Target, an FlgD/Vpr Ig-like domain-containing protein from a candidate division KSB1 bacterium: MHYQLPVCSHVTLKVYNLLGQEVRTLVDKQQSPGHYAIQWDGKDIAGRIVASGIYFCKIKAAGKGKNFVKTIKMLILR

Starting antibody Fv: VH: QVQLQESGPGLVKPSETLSLTCTVSGGSINSITVLWTWIRQSPGKGLEWIGHIVYSGRTYYNPSLKSRLTISIDTSKTQFSLKLSSVTAADTAIYYCVRRDGESESWIWGQGTMVTVSS VL: DIQMTQSPSSLSASVGDRVTITCQASQDIDDKLNWYQQKPGKAPKLLIYDATNLQTGVPSRFSGSGSGTDFTFTISSLQPEDIATYFCQHTGGRNLAFGGGTKVEIK

This is the structural model for those sequences.
């Protein structure tokens, strides 16, 4: 996932399965303004390779007066 | 413009099987991001999740109902259905079908149908 | 299994009053919670999704707040058409968990 921050923001980037269960947290920290590219290695929180299927990657960025939420759909093939 | 409509008998005798069908119109039933869902509502228990089915036929059942429950999907008729066996008065409720989209939290509910279990 | 505890079970207030309803999740559910309005004989209507977001077409007097385990739904100025039952719903996970509902009446 690529995203751009116009202001310093607290960013959470999480992966969910079709049932809305959290599979992984990729980012949960304060980030400076800038462009970011984050890749998911296809592993859950325990380091296990996830099953084939549909996953959703959701970013929330909360900055001073600037909030941003975006979800992208990912297909994992094995 | 997707719409969901429940249909089936409004009265079922104790110990018999409750059978309902949800007809989906204004869209397809084969989306890979959707869980086709049954929920019921009774005065005693409020809203209660029954189960889901996905396009491929995989099901997810509420553990409290699982032994009596079958959910199925017929993609050619754009329908999914519910069978609940060995019913009692505790199964009296309004039954809803719901289009649960894994991508969106703005889900679509059917109108609901009242089912009464009585001799 | 996630359990949702909603309070109060009913309330009565005057037109113009601020109304507050709470839901507590048995474990951290992040922001995966919806609020619904239900009038007699009707299907639930979504008002608030992901804890804080106002659904399109819903009046701005409705709002939601919270994350984790504690969630609040507010009507800033109660109107006569707001007579209904309100409930929360956890939207994550295999099963769907619902609050017990709050019946809101006008004095």

Binder residues carry H: or L: for the heavy or light chain and are numbered sequentially along each; target residues have no prefix. All structures and outcomes here were computed rather than measured.

The site combined a loop, Leu18 to Gln21, with strands bearing Tyr16, Ile54, Phe56 and several lysines. The heavy chain covered the hydrophobic residues, while light-chain aspartates paired with Lys14, Lys58 and Lys60. Each step modified the reference, the best design so far.

## Step 1

H:Thr33His, H:Gly102Val, L:Asp30Tyr and L:Gly92Tyr replaced a threonine against Phe56, two glycines grazing the target, and an aspartate bonded to Lys14, Lys60 and Tyr16. Predicted affinity was far lower than the reference's. No reliable pose emerged, leaving the cause uncertain.

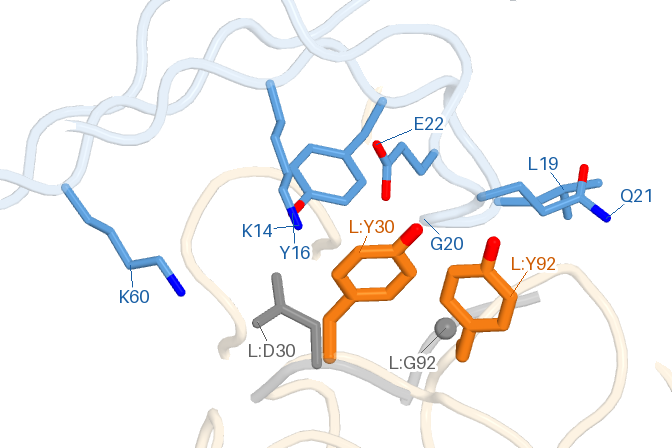
L:Asp30Tyr and L:Gly92Tyr overlaid on the earlier pose near Lys14, Leu19 and Lys60, with old side chains gray, new ones orange and target residues blue. Here and below, any dashes link polar atoms that lie close in one sampled model; the description keeps to bonds found in a majority of the models.

## Step 2

H:Glu103Arg, L:Asp30Gly, L:Gly92Ala and L:Gly93Lys changed a Phe56 contact, the same aspartate and two loop-facing glycines, the second hydrogen-bonded to Leu19's backbone. Much weaker binding was expected. The variant could not be placed confidently; added positive charge may have suited the lysine-rich site poorly.

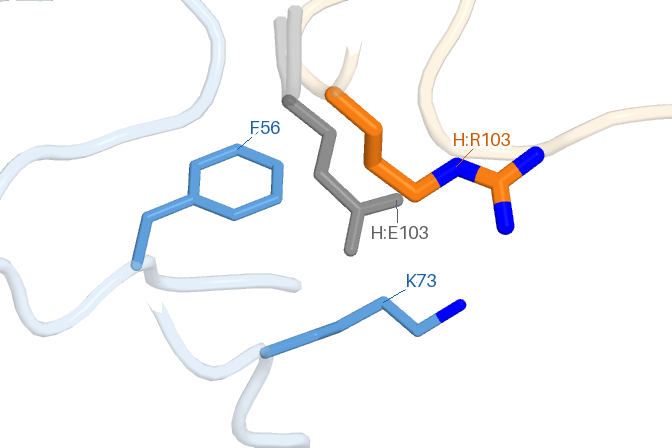
H:Glu103Arg overlaid on the earlier pose near Phe56 and Lys73.

## Step 3

H:Leu35Ile, H:Arg100Ala, H:Glu103Gln and L:Asp30Glu altered contacts with, respectively, both loop leucines, Leu19's backbone, Phe56 and two lysines. Modelled affinity declined sharply, with no dependable pose. Alanine cannot supply arginine's side-chain hydrogen bonds, one possible cost.

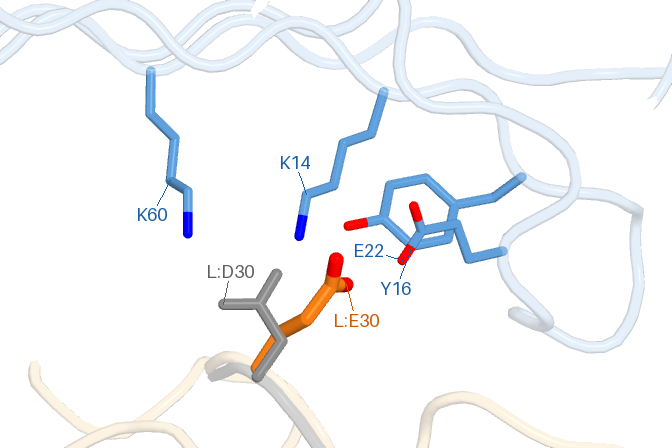
L:Asp30Glu overlaid on the earlier pose near Lys14 and Lys60.

## Step 4

H:Ile32Val, H:Tyr60Gln, L:Asp50Tyr and L:Gly92Arg replaced the partners of Ile54, Leu19 and Lys58, plus a loop-facing glycine. Computed affinity fell steeply. The binder's placement was too uncertain to show why.

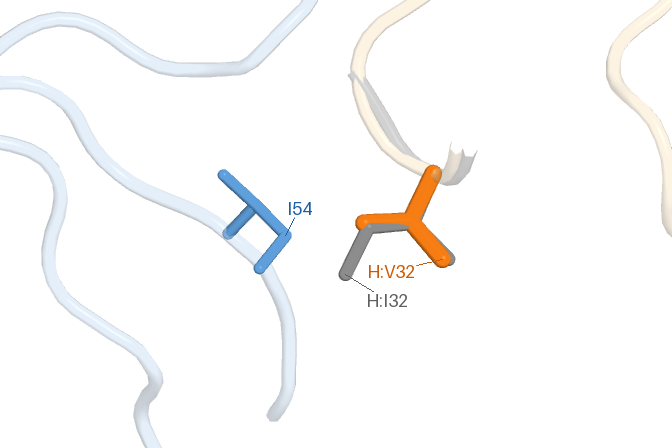
H:Ile32Val overlaid on the earlier pose near Ile54.

## Step 5

H:Ile32Asp, H:Glu103Leu, H:Glu105Lys and L:Lys32Asn came next. H:Ile32 had rested on Ile54, H:Glu103 on Phe56, and L:Lys32 on Tyr16 and Gly20; H:Glu105 had no lasting partner. This binder was predicted to bind more strongly and became the reference.

H:Asp32 kept the Ile54 contact and added a salt bridge to Lys73. H:Leu103 spread across Phe56, Thr71, Ile72 and Lys73, plausibly because leucine suits an aromatic patch better than a carboxylate does. L:Asn32 made only faint contacts, and H:Lys105 sat near the like-charged Lys58, so not every substitution necessarily helped.

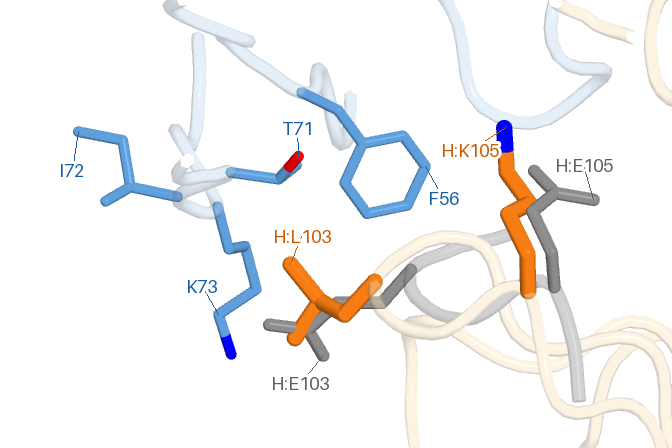
H:Glu103Leu and H:Glu105Lys with Phe56, Thr71, Ile72 and Lys73.

## Step 6

H:Asp32Asn, H:Thr33Ile, H:Leu35Tyr and H:Arg100Lys changed two residues touching Lys73 and two touching Leu19. Together they severely compromised predicted affinity. No convincing pose resulted, though tyrosine may have crowded the loop leucines.

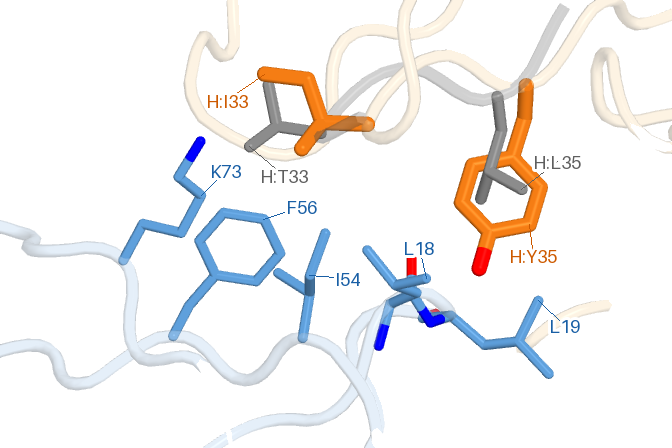
H:Thr33Ile and H:Leu35Tyr with Leu18, Leu19, Phe56 and Lys73.

## Step 7

L:Asp50Thr and L:Gly92Met replaced a salt-bridge partner of Lys58 and the glycine skimming Leu19 and Gly20. Affinity appeared lower in the prediction. L:Thr50 scarcely reached Lys58 and L:Met92 only brushed the loop and Glu22, suggesting that a charge pair was lost for little return.

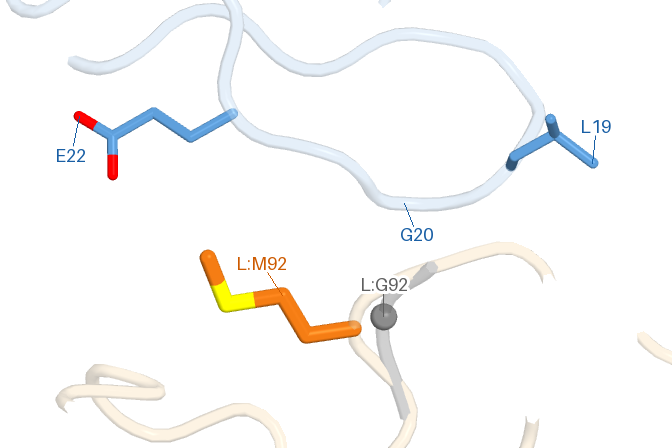
L:Gly92Met with Leu19, Gly20 and Glu22.

## Step 8

H:Tyr60Leu, H:Asp101Asn, H:Lys105Gly and L:Thr91Gly altered the tyrosine against Leu19, the lysine near Lys58 and two residues without stable contacts. Far weaker binding was expected, and the pose was unresolved. Lost aromatic packing or more flexible binder loops could have contributed.

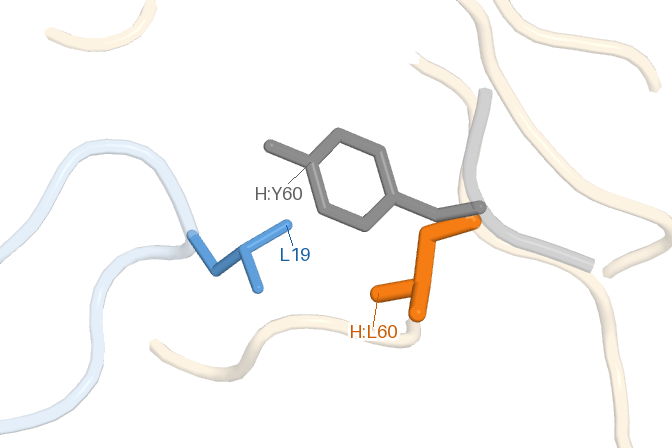
H:Tyr60Leu overlaid on the earlier pose near Leu19.

## Step 9

H:Leu35Pro, H:Val54Ile, L:Asp30Leu and L:Gly93Asn changed three neighbours of the loop leucines and the aspartate bridging Lys14 and Lys60. Computed affinity showed a large decline, without a trustworthy pose. Leucine cannot form salt bridges, and proline may have distorted the backbone.

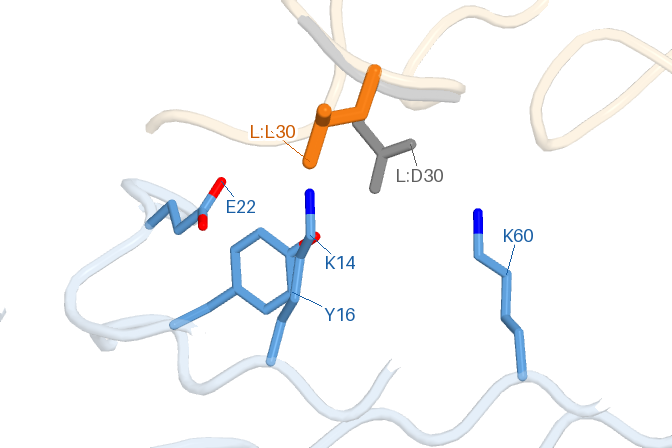
L:Asp30Leu overlaid on the earlier pose near Lys14 and Lys60.

## Step 10

H:Asp32Glu, H:Leu35Ile, H:Leu103Gln and L:Gly93Ser involved the Lys73 salt bridge, packing on the loop leucines, the Phe56 patch and a backbone bond to Leu19. Modelled affinity fell. The first two positions kept their contacts, but H:Gln103 retained only Phe56 and L:Ser93 lost the hydrogen bond. Either loss could explain the drop.

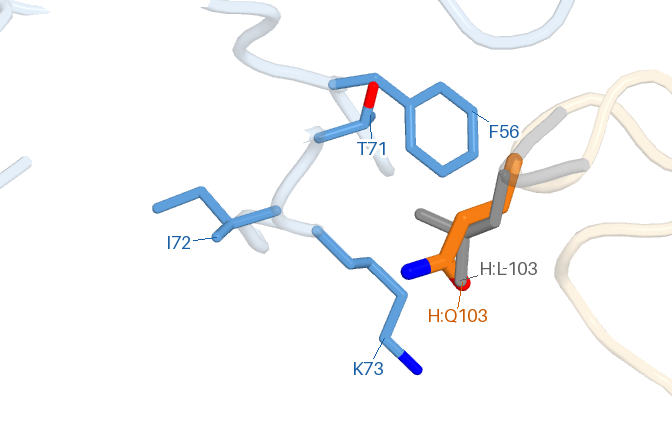
H:Leu103Gln with Phe56, Thr71, Ile72 and Lys73.

## Step 11

H:Asp32Tyr, L:Asp30Trp, L:Asp50Ser and L:Gly92Arg replaced three lysine-paired aspartates and a loop-facing glycine. This binder was predicted to bind far more weakly and had no credible placement. Removing three acids while adding a base probably spoiled the charge match.

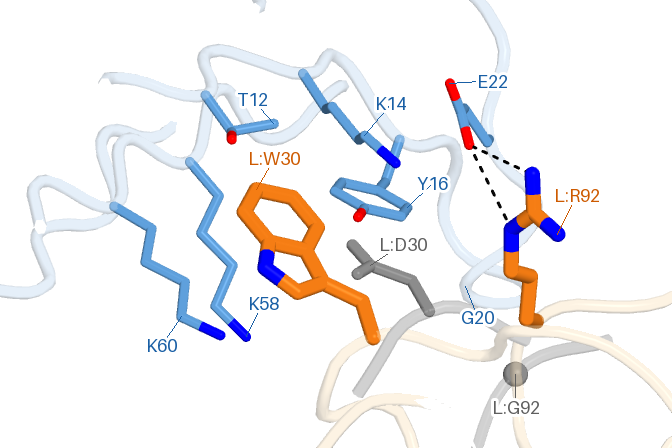
L:Asp30Trp and L:Gly92Arg with Lys14, Tyr16, Gly20 and Lys60.

## Step 12

H:Asp32Gln, H:Thr33Ile, H:Leu35Ile and H:Val54Thr altered the surface facing Ile54, Phe56, Lys73 and the loop leucines. They reduced predicted affinity. Packing at these positions persisted, but the Lys73 salt bridge disappeared and H:Leu103 lost Ile72 and Lys73, which together were the likely cost.

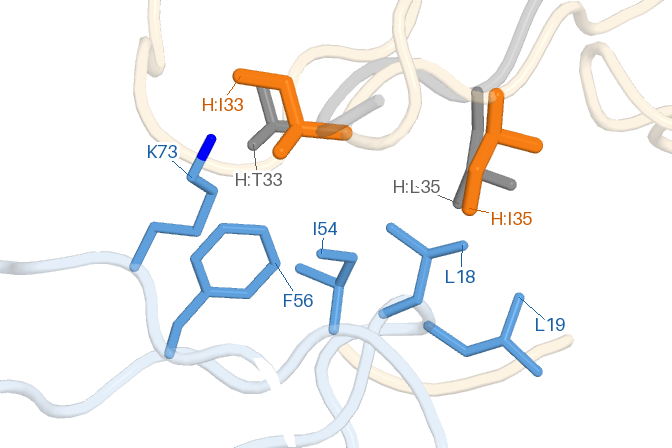
H:Thr33Ile and H:Leu35Ile with Leu18, Leu19, Phe56 and Lys73.

## Step 13

L:Asn53Thr and L:Gly92Ala changed a residue with no regular target contact and the glycine beside Leu19 and Gly20. Predicted affinity was higher, and both substitutions joined the reference. L:Thr53 still had no partner, while L:Ala92 lightly touched Leu19, Gly20 and Gln21. Alanine may have steadied its own loop, but these contacts neither explained the gain nor showed which substitution produced it.

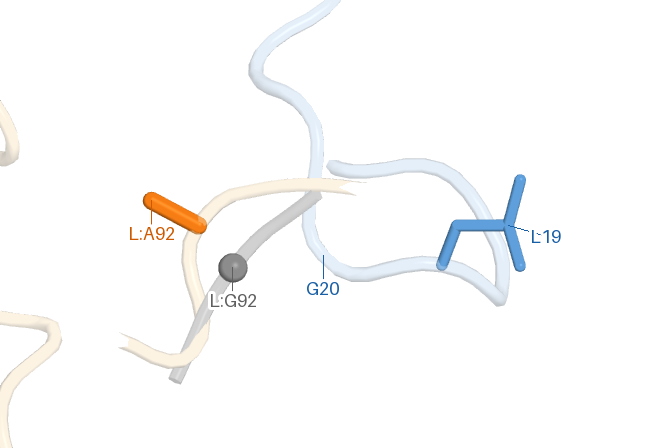
L:Gly92Ala with Leu19 and Gly20.

## Step 14

H:Asp32Ser, H:Val54Leu, H:Leu103Asp and L:Thr91Pro changed the Lys73 salt bridge, the leucine over Phe56 and two faint loop contacts. Much weaker binding was expected. H:Leu54 settled against Leu18, but the salt bridge vanished, H:Asp103 merely grazed Thr71, and L:Asp30 lost Tyr16 and Lys60. These losses apparently outweighed the new contacts.

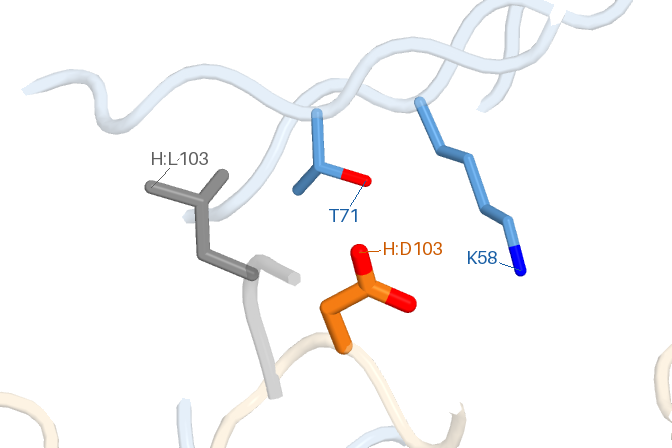
H:Leu103Asp near Lys58 and Thr71, with the old binder overlaid on the new pose.

## Step 15

H:Asn30Ser and L:Asn95Ser replaced two asparagines without persistent target contacts. Computed affinity showed little departure from that of the reference, which was retained. Neither serine engaged the target, probably explaining the tolerance.

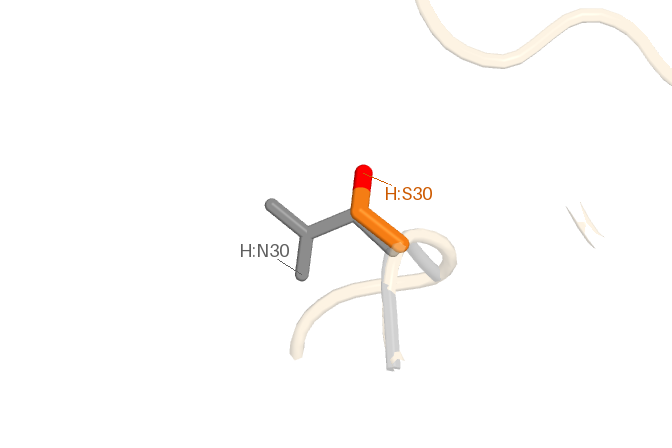
H:Asn30Ser, with no target residue close enough to draw.

## Step 16

H:Leu103Gly, H:Lys105His, L:Thr91Gln and L:Ala92Gly altered the leucine over Phe56, the lysine near Lys58 and two light loop contacts. Predicted affinity fell substantially. The like-charge pairing with Lys58 disappeared, but H:Gly103 hardly touched the patch and L:Asp30 and L:Asp31 each lost a salt bridge, presumably a poor exchange.

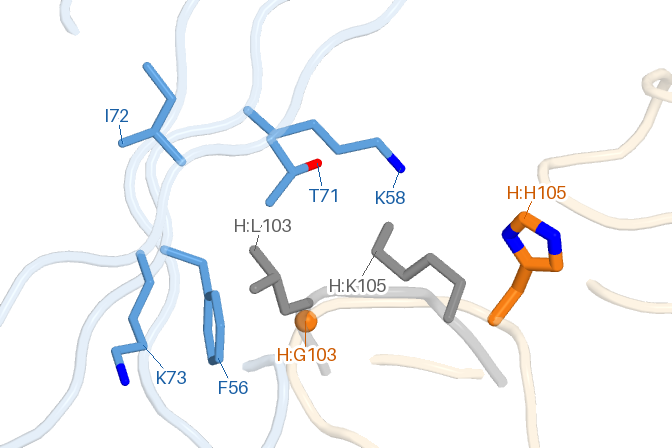
H:Leu103Gly and H:Lys105His with Phe56, Lys58, Thr71 and Lys73.

## Step 17

H:Asp32Asn, L:Asp30Glu, L:Asn32Tyr and L:Thr91Ser replaced two salt-bridging aspartates, an asparagine grazing Tyr16 and Lys58, and a threonine beside the loop. They greatly compromised modelled affinity. L:Tyr32 hydrogen-bonded to Tyr16 and Lys58, but H:Asn32 lacked the Lys73 bridge. L:Glu30 lost Lys60 and approached the like-charged Glu22, suggesting that length mattered there as well as charge.

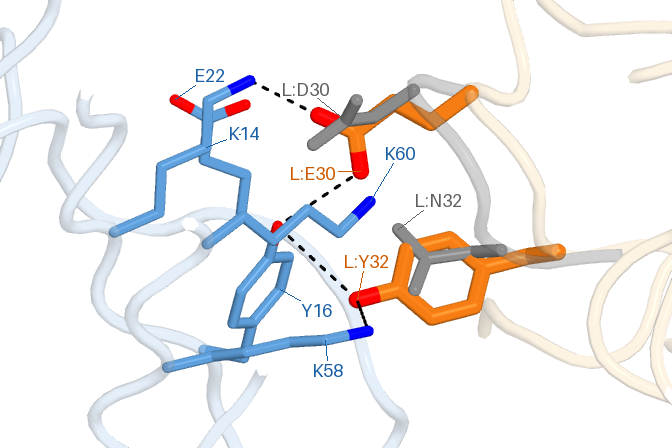
L:Asp30Glu and L:Asn32Tyr with Lys14, Tyr16, Glu22, Lys58 and Lys60.

## Step 18

H:Tyr60Ile and L:Asp30Trp replaced the tyrosine on Leu19 and the aspartate holding Lys14, Tyr16 and Lys60. Predicted affinity was far lower, with no reliable pose. Losing either the tyrosine's packing or the acid could have been responsible.

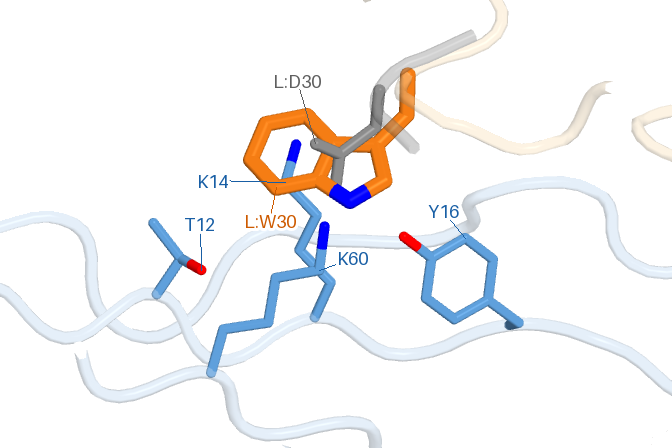
L:Asp30Trp with Thr12, Lys14, Tyr16 and Lys60.

## The resulting design

The best design overall came from step 13: VH: QVQLQESGPGLVKPSETLSLTCTVSGGSINSDTVLWTWIRQSPGKGLEWIGHIVYSGRTYYNPSLKSRLTISIDTSKTQFSLKLSSVTAADTAIYYCVRRDGLSKSWIWGQGTMVTVSS VL: DIQMTQSPSSLSASVGDRVTITCQASQDIDDNLNWYQQKPGKAPKLLIYDATTLQTGVPSRFSGSGSGTDFTFTISSLQPEDIATYFCQHTAGRNLAFGGGTKVEIK

It carried H:Ile32Asp, H:Glu103Leu, H:Glu105Lys, L:Lys32Asn, L:Asn53Thr and L:Gly92Ala. It was predicted to bind better than the start, with moderate confidence in the modelled interface.

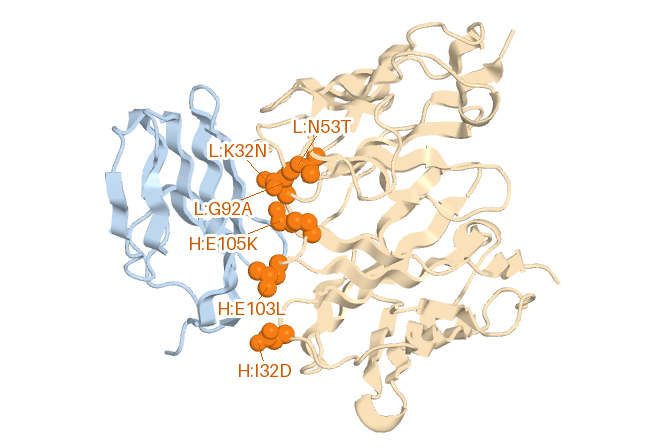
The whole final complex, with the target pale blue, the binder pale orange and side chains that differ from the start as orange spheres.

## What this target wants

The predictions favored acids facing the lysines: L:Asp30 for Lys14 and Lys60, L:Asp31 for Lys58 and Lys60, L:Asp50 for Lys58, and H:Asp32 for Lys73. They also favored nonpolar packing, with H:Leu103 and H:Thr33 over Phe56, H:Leu35 against both loop leucines, and aromatic H:Tyr60 against Leu19. That leucine also received a backbone hydrogen bond from H:Arg100 and packing from L:Arg94. Beside the loop, small residues such as L:Ala92 and L:Gly93 were preferred.

The predictions disfavored variants that removed those acids, replaced H:Leu35 or H:Tyr60, exchanged H:Leu103 for a polar residue or glycine, or put a bulky side chain at L:92. Every variant replacing L:Asp30 fared far worse, even with glutamate. Because substitutions always came in groups, each of these preferences remains an inference.